# Tuning a nanobody against TraR

The target is the bacterial conjugal transfer protein TraR: MTKKQVEQFQEQLEEKRSKLLEQAKQTLEQEMVLSPDDRFDEVDQASSEYMQAFSFRLRGRERFLIGKIELALRKIEAGTFGLCEECDEPISLKRLQARPETPLCIQCKEAQEKEEAVYAED

The starting nanobody, numbered sequentially along its chain: QVQLVESGGGLVQPGGSLRLSCAASRSSIRYDIVGWYRQAPGKERESVASHIGPGYTIYADSVKGRFTISRDNAKNTVYLQMNSLKPEDTAVYYCTTEAELTGEESWGQGTQVTVSS

Here is the predicted structure of the unmutated complex.
């Protein structure tokens, strides 16, 4: 991959992160307004309590997505972007263009799907 | 279905340290979000720490700087290092996982941590 390609992926990842965090922030504000206990004394609550609630209000797929984005950005800084987390083989450019945050090549992703499907039956 | 077993709880004096372990079996937790919750008597269960992915961990404000969550995927195990313990940390601590593709949650039976003089 060229430096230009990596910079383009970094920009896409940062945009995805910003949009996801903005959506989570709006969800937190809605939940704080809907609860009677959340209406009291917002000024007296430490801002870190709101950031904690923000962090813990990400749900399901959003939590996984933000984790993948953060990992991908760290790999760009380390110079390892585009390598599979499981087998260290290159992830195809086509796969990265569709999902720049993916941590797995297609083979390892298929292995994950097989493993989780087996245990879902229990 | 992942099976989780916590260990490492016990009685400790204020200012002391404990390391909780959570051994997973029957399934790998490699792709899971993992975390620790706690519940003190008469209180609601609260999140203590979450390991969402490499380089992305979240802590409750009350434990930030004192507790560290980690995982060892080779041992299929999650840890919670608890330092500078306070009486208000007294609780039953639970290990949790969430599978990415199915969304399935798993919980351990809990381990008691008591911080008292």
């Amino acid at each position: 991959m060229t430096k230009k390609q990596v910079e383009q992926f970094q920009e896409q990842l940062e945009e995805k992160r910003s949009k996801l965090l903005e959506q989570a922030k709006q969800t937190l504000e809605q939940e704080m307004v809907l609860s009677p206990d959340d209406r009291f004394d917002e000024v007296d609550q430490a801002s870190s309590e709101y950031m904690q609630a923000f962090s813990f209000r990400l749900r399901g797929r959003e939590r996984f997505l933000i984790g993948k984005i953060e990992l991908a950005l760290r790999k760009i800084e380390a110079g390892t972007f585009g390598l599979c987390e499981e087998c260290d083989e290159p992830i195809s450019l086509k796969r990265l263009q569709a999902r720049p945050e993916t941590p797995l090549c297609i083979q390892c992703k298929e292995a994950q799907e097989k493993e989780e499907a087996v245990y879902a039956e229990d | 279905q992942v099976q989780l077993v916590e260990s490492g709880g016990g009685l400790v004096q204020p200012g002391g340290s404990l390391r909780l372990s959570c051994a997973a079996s029957r399934s790998s937790i490699r792709y899971d979000i993992v975390g620790w919750y706690r519940q003190a008597p008469g209180k609601e269960r609260e999140s203590v720490a979450s390991h969402i992915g490499p380089g992305y961990t979240i802590y409750a404000d009350s434990v930030k700087g004192r507790f560290t969550i980690s995982r060892d995927n080779a041992k299929n195990t999650v840890y919670l290092q608890m330092n500078s313990l306070k009486p208000e940390d007294t609780a039953v601590y639970y290990c949790t996982t969430e599978a990415e593709l199915t969304g399935e949650e798993s919980w351990g039976q809990g381990t008691q941590v008591t911080v008292s003089s």

All structures and binding effects here come from computation, not from measurement.

## Step 1

Is A99S/L101R likely to hurt the interaction with the target?

Prediction: Yes, it likely hurts, so the starting design remains the parent. The binder's Leu101 lies against target Gln112, Glu113 and Glu116, with a backbone hydrogen bond to Glu116. Despite the acidic surroundings, arginine keeps only the packing against Glu116. Ser99 changes little, so Arg101 is the likelier cause.

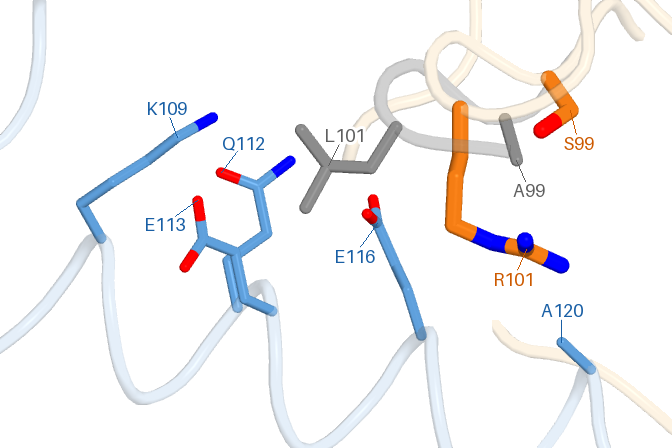
A99S/L101R near target Gln112, Glu113 and Glu116, with old side chains gray, new ones orange and target residues blue. Only one of the repeated predictions is pictured each time, with dashes for its possible hydrogen bonds; the description keeps to bonds found in a majority of the models.

## Step 2

Is the S28Y/L101M variant worse at binding than the parent?

Prediction: No, they're comparable, and the parent stays. Tyr28 rests on target Glu115, which serine only grazed. Met101, hydrophobic like leucine, trades target Gln112 for Lys109 while keeping Glu113 and Glu116. The binder gains a few contacts elsewhere, but its Ser47 leaves target Phe56.

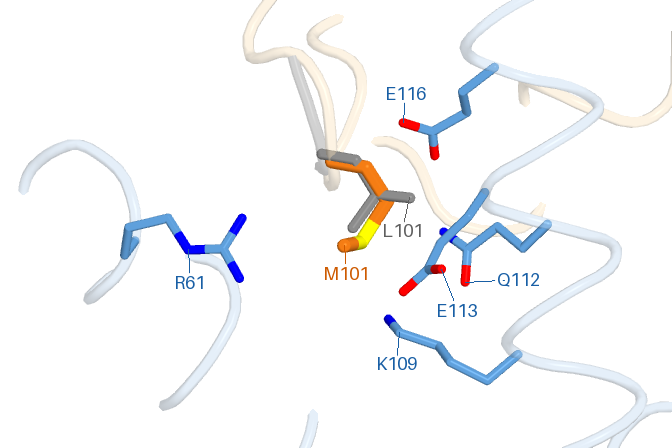
L101M beside target Lys109, Gln112, Glu113 and Glu116.

## Step 3

How would S27R/G55D change the interaction?

Prediction: It would weaken it greatly. In the parent, Ser27 sits against target Tyr119 and Gly55 skims target Arg74. Both small residues become charged, but the variant cannot be placed reliably, so no contacts show which mutation is responsible.

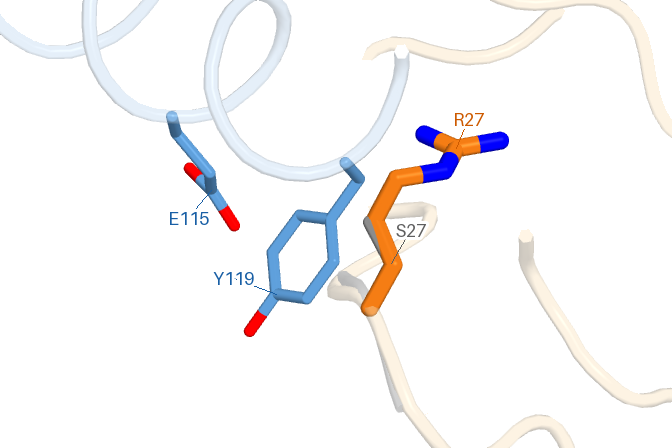
S27R, overlaid on the parent's pose, near target Glu115 and Tyr119.

## Step 4

What does Y56L/E104R mean for target engagement?

Prediction: Probably stronger engagement, and this becomes the parent. In CDR2, Leu56 keeps tyrosine's contacts with target Ile66 and Glu70 and adds Met51 and Gly67, suggesting that a compact hydrophobe suits this helical surface. Arg104 has no lasting contact, though removing a negative charge near the target's acidic tail may also help.

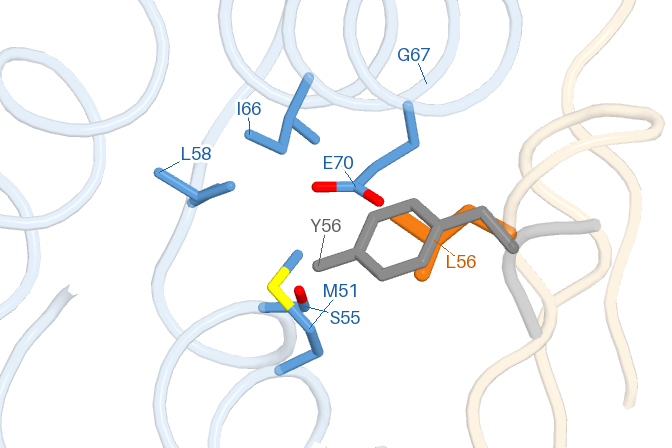
Y56L among target Met51, Ile66, Gly67 and Glu70.

## Step 5

Would T57W be expected to harm the interaction?

Prediction: Yes, it probably does. Trp57 makes a backbone hydrogen bond to target Gln52, but its large ring gains no packing, and the binder's neighboring Leu56 loses target Met51. These changes do not clearly explain the decline.

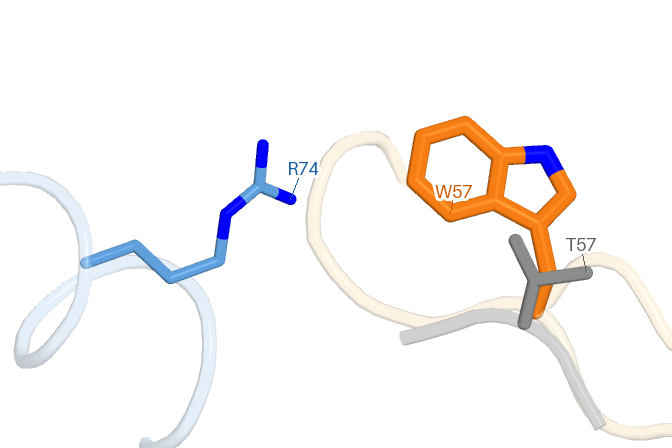
T57W shown with target Arg74.

## Step 6

Does the S27N variant bind less well than the parent?

Prediction: No, they're about level, so Ser27 stays. Either small polar side chain lets this CDR1 position lean on target Tyr119. New backbone hydrogen bonds to target Glu115 and Glu116 appear elsewhere, while the contact with target Met51 disappears.

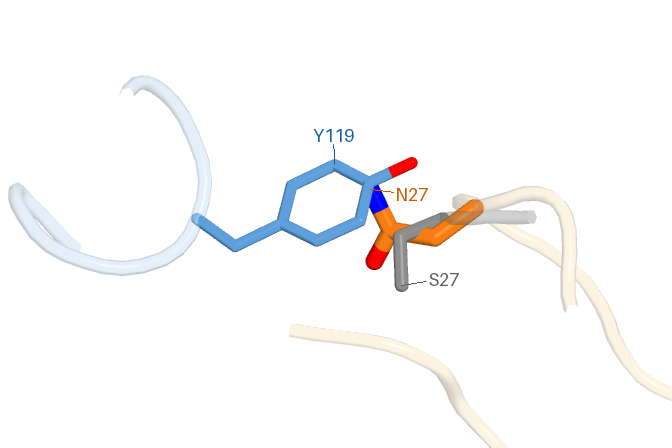
S27N next to target Tyr119.

## Step 7

How would S28T/I58L affect the interaction?

Prediction: It likely wouldn't change it, and neither mutation is kept. Thr28 settles against target Glu115, while Leu58 covers target Gln52, Ser55 and Phe56 just as its isomer isoleucine does. The binder's Leu56 again slips off target Met51.

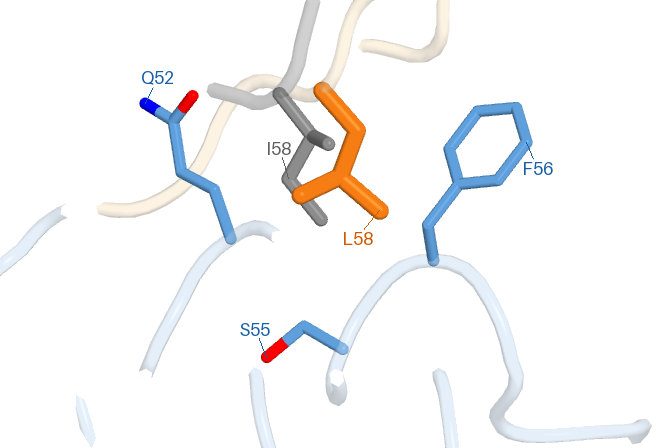
I58L beside target Gln52, Ser55 and Phe56.

## Step 8

What is the consequence of S28N for target engagement?

Prediction: Probably no change, so the parent stands. Asn28 hydrogen bonds to target Glu115, while the contact with target Met51 is lost. A polar bond like this may add little because both partners could otherwise bond to water.

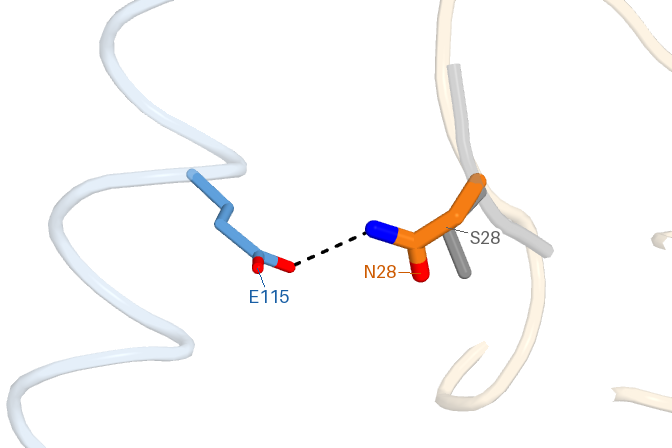
S28N next to target Glu115.

## Step 9

Is E100S likely to damage the interaction?

Prediction: Yes, severely. Glu100 in CDR3 forms salt bridges with target Lys68 and Lys109, hydrogen bonds to Gln112 and lies against Phe64. Serine is short and uncharged, and losing that network plausibly explains why the variant finds no dependable binding position.

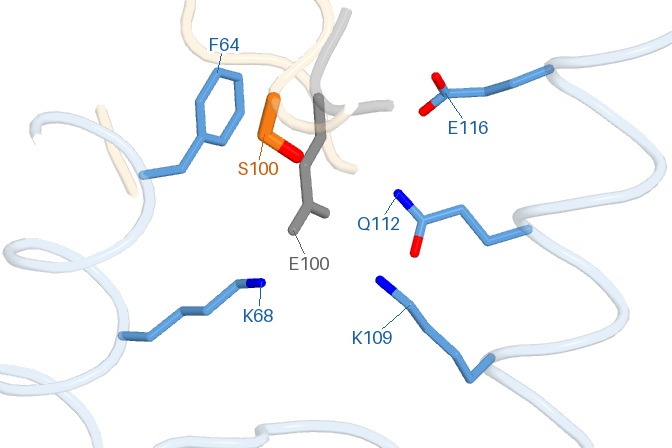
E100S, overlaid on the parent's pose, among target Phe64, Lys68, Lys109 and Gln112.

## Step 10

Is the G103L variant a poorer binder than the parent?

Prediction: No, it's better, and it becomes the parent. Gly103 in CDR3 has no consistent contact, whereas leucine reaches target Gly60, Arg61 and Phe64. The gain likely comes from burying a hydrophobic side chain against the aromatic ring and its neighbors.

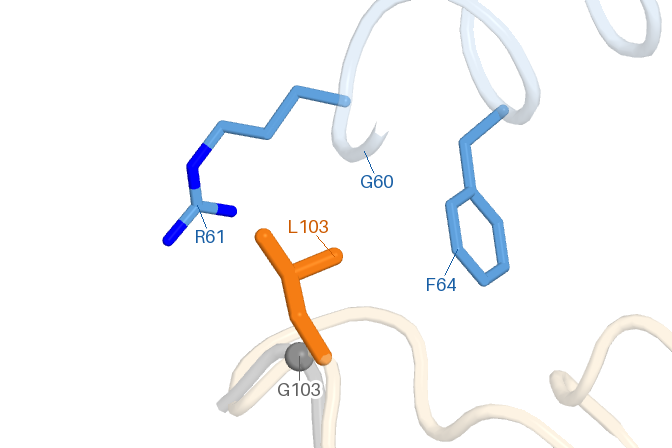
G103L beside target Gly60, Arg61 and Phe64.

## Step 11

How would Y59R/L103A alter the interaction?

Prediction: It would weaken it. Ala103 seems too short to reach target Gly60, Arg61 and Phe64, and Arg59 loses the backbone hydrogen bond to target Gln52. Step 10 supports a cost for removing the leucine, although both mutations may contribute.

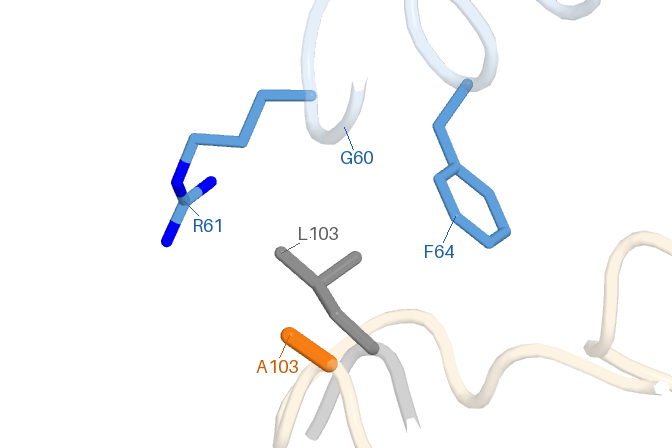
L103A with target Gly60, Arg61 and Phe64.

## Step 12

What would G55Y/Y59I/E98F do to target engagement?

Prediction: Probably weaken it. Tyr55 gains packing on target Gly67, Lys68, Leu71 and Pro103, but Phe98 gives up the salt bridge to target Arg63, and Ile59 the bond to target Gln52. The binder's Pro54, Leu56 and Leu103 each lose a hydrophobic contact too. Together, the losses appear to outweigh the new packing.

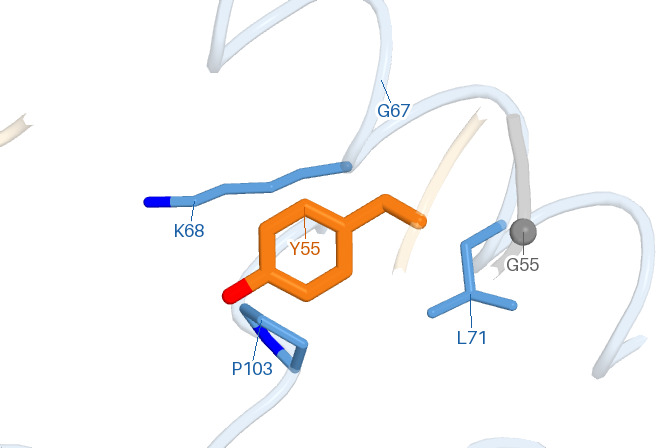
G55Y, with the parent overlaid on the new pose, near target Gly67, Lys68, Leu71 and Pro103.

## Step 13

Should we expect E100W/L103T to hurt the interaction?

Prediction: Yes, badly, and no reliable binding arrangement emerges. Trp100 cannot form salt bridges with target Lys68 and Lys109, and Thr103 offers target Phe64 less hydrophobic surface than leucine. Either change could be costly.

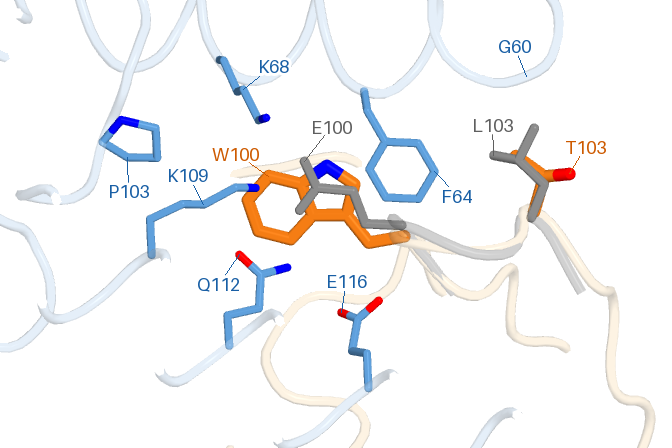
E100W/L103T, overlaid on the parent's pose, near target Gly60, Phe64, Lys68 and Lys109.

## Step 14

Is S28Y/S50D/Y59A worse at binding than the parent?

Prediction: Yes, worse. Tyr28 spreads across target Glu86, Ala111, Gln112 and Glu115, and Asp50 forms a salt bridge with target Arg63. However, the binder's Ala59 and Ile58 both let go of target Gln52, and its Ser27 leaves target Tyr119. Loosening CDR2 may be the problem, but the contacts give no clear answer.

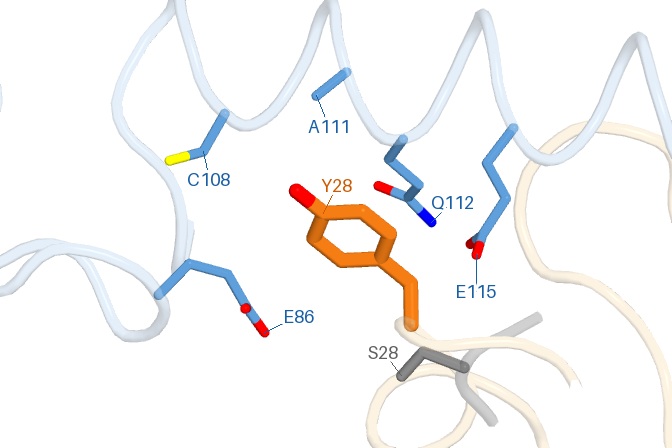
S28Y, with the parent overlaid on the new pose, near target Glu86, Ala111, Gln112 and Glu115.

## Step 15

How would G55W/I58F/E100W change the interaction?

Prediction: It would weaken it sharply. Trp55 adds packing on target Gly67 and Leu71, and Phe58 keeps isoleucine's partners. Trp100 nestles among target Phe64, Lys68, Pro103, Leu104 and Gln112, but the lysine salt bridges are gone. Taken with step 9, this suggests that bulk cannot replace the charge.

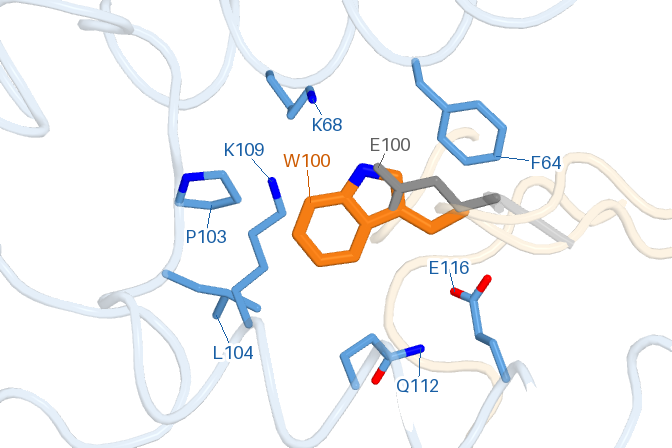
E100W among target Phe64, Lys68, Pro103, Leu104 and Lys109.

## Step 16

What does R26V imply for target engagement?

Prediction: Probably no change, and Arg26 stays. Arginine and valine alike only brush target Tyr119 from CDR1. The binder's Tyr59 also loses its bond to target Gln52, so that loss alone may not explain the earlier setbacks.

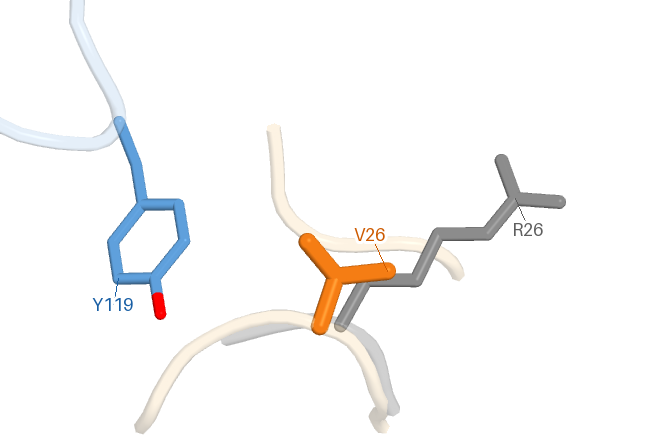
R26V near target Tyr119.

## Step 17

Is Y31N/L101A/R104K likely to impair the interaction?

Prediction: Yes, it likely does. Asn31 keeps target Gln112 but loses tyrosine's hydrogen bond to target Glu86 and its packing on target Leu104. Ala101 no longer reaches target Glu113, and the binder's Lys104 has no stable partner. The shorter side chains at 31 and 101 probably leave useful surface uncovered.

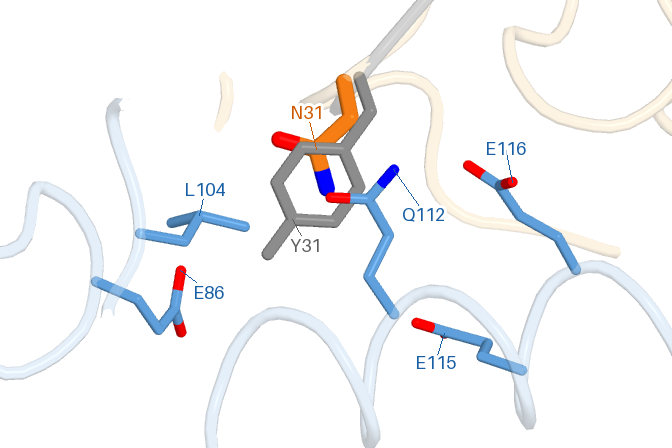
Y31N beside target Glu86, Leu104 and Gln112.

## Step 18

Does I52L/I58L/A99I bind worse than the parent?

Prediction: No, it binds better, and all three mutations are kept. Leu52 packs against target Arg63 and Ile99 against target Glu116 and Ala120, where their predecessors made only glancing contact. Leu58 keeps the same partners, while the binder's Arg26 gains a salt bridge to target Glu115. Closer packing is a plausible cause, though no single mutation can be credited.

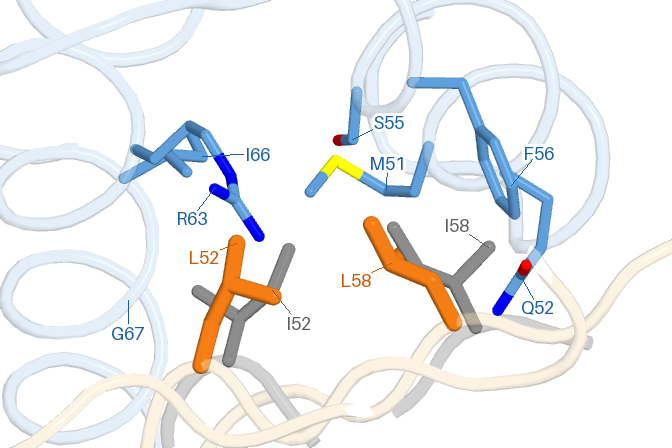
I52L/I58L with target Gln52, Ser55, Phe56 and Arg63.

## The resulting design

The best design carries I52L/Y56L/I58L/A99I/G103L/E104R and is predicted to bind far better than the starting nanobody, with a confidently modelled interface.

Its sequence is: QVQLVESGGGLVQPGGSLRLSCAASRSSIRYDIVGWYRQAPGKERESVASHLGPGLTLYADSVKGRFTISRDNAKNTVYLQMNSLKPEDTAVYYCTTEIELTLRESWGQGTQVTVSS

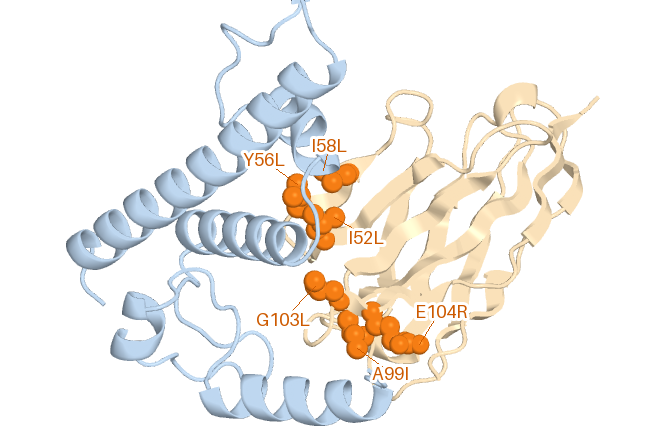
The final complex, with the target pale blue, the binder pale orange and the mutated side chains as orange spheres.

## What TraR wants from a binder

The predictions favor a charged anchor surrounded by hydrophobic packing. The anchor is the binder's Glu100, which pairs with target Lys68 and Lys109; every variant that replaces it fares far worse. Nearby, leucine at binder position 103 covers target Gly60, Arg61 and Phe64, the only gain traced to a single mutation.

Combined mutations support aliphatic side chains at binder positions 52, 56, 58 and 99, and leucine or methionine at 101, along the target's helices. They also favor keeping the binder's Tyr31 against target Glu86, its Glu98 against target Arg63, and its Tyr59. Binder positions 26 and 28 appear more tolerant.

The predictions argue against shrinking binder residues 31, 101 or 103, and against trading salt bridges for aromatic bulk. No variant replacing the binder's Gly55 does well, though each carries other mutations too. Extra contacts alone do not ensure stronger predicted binding.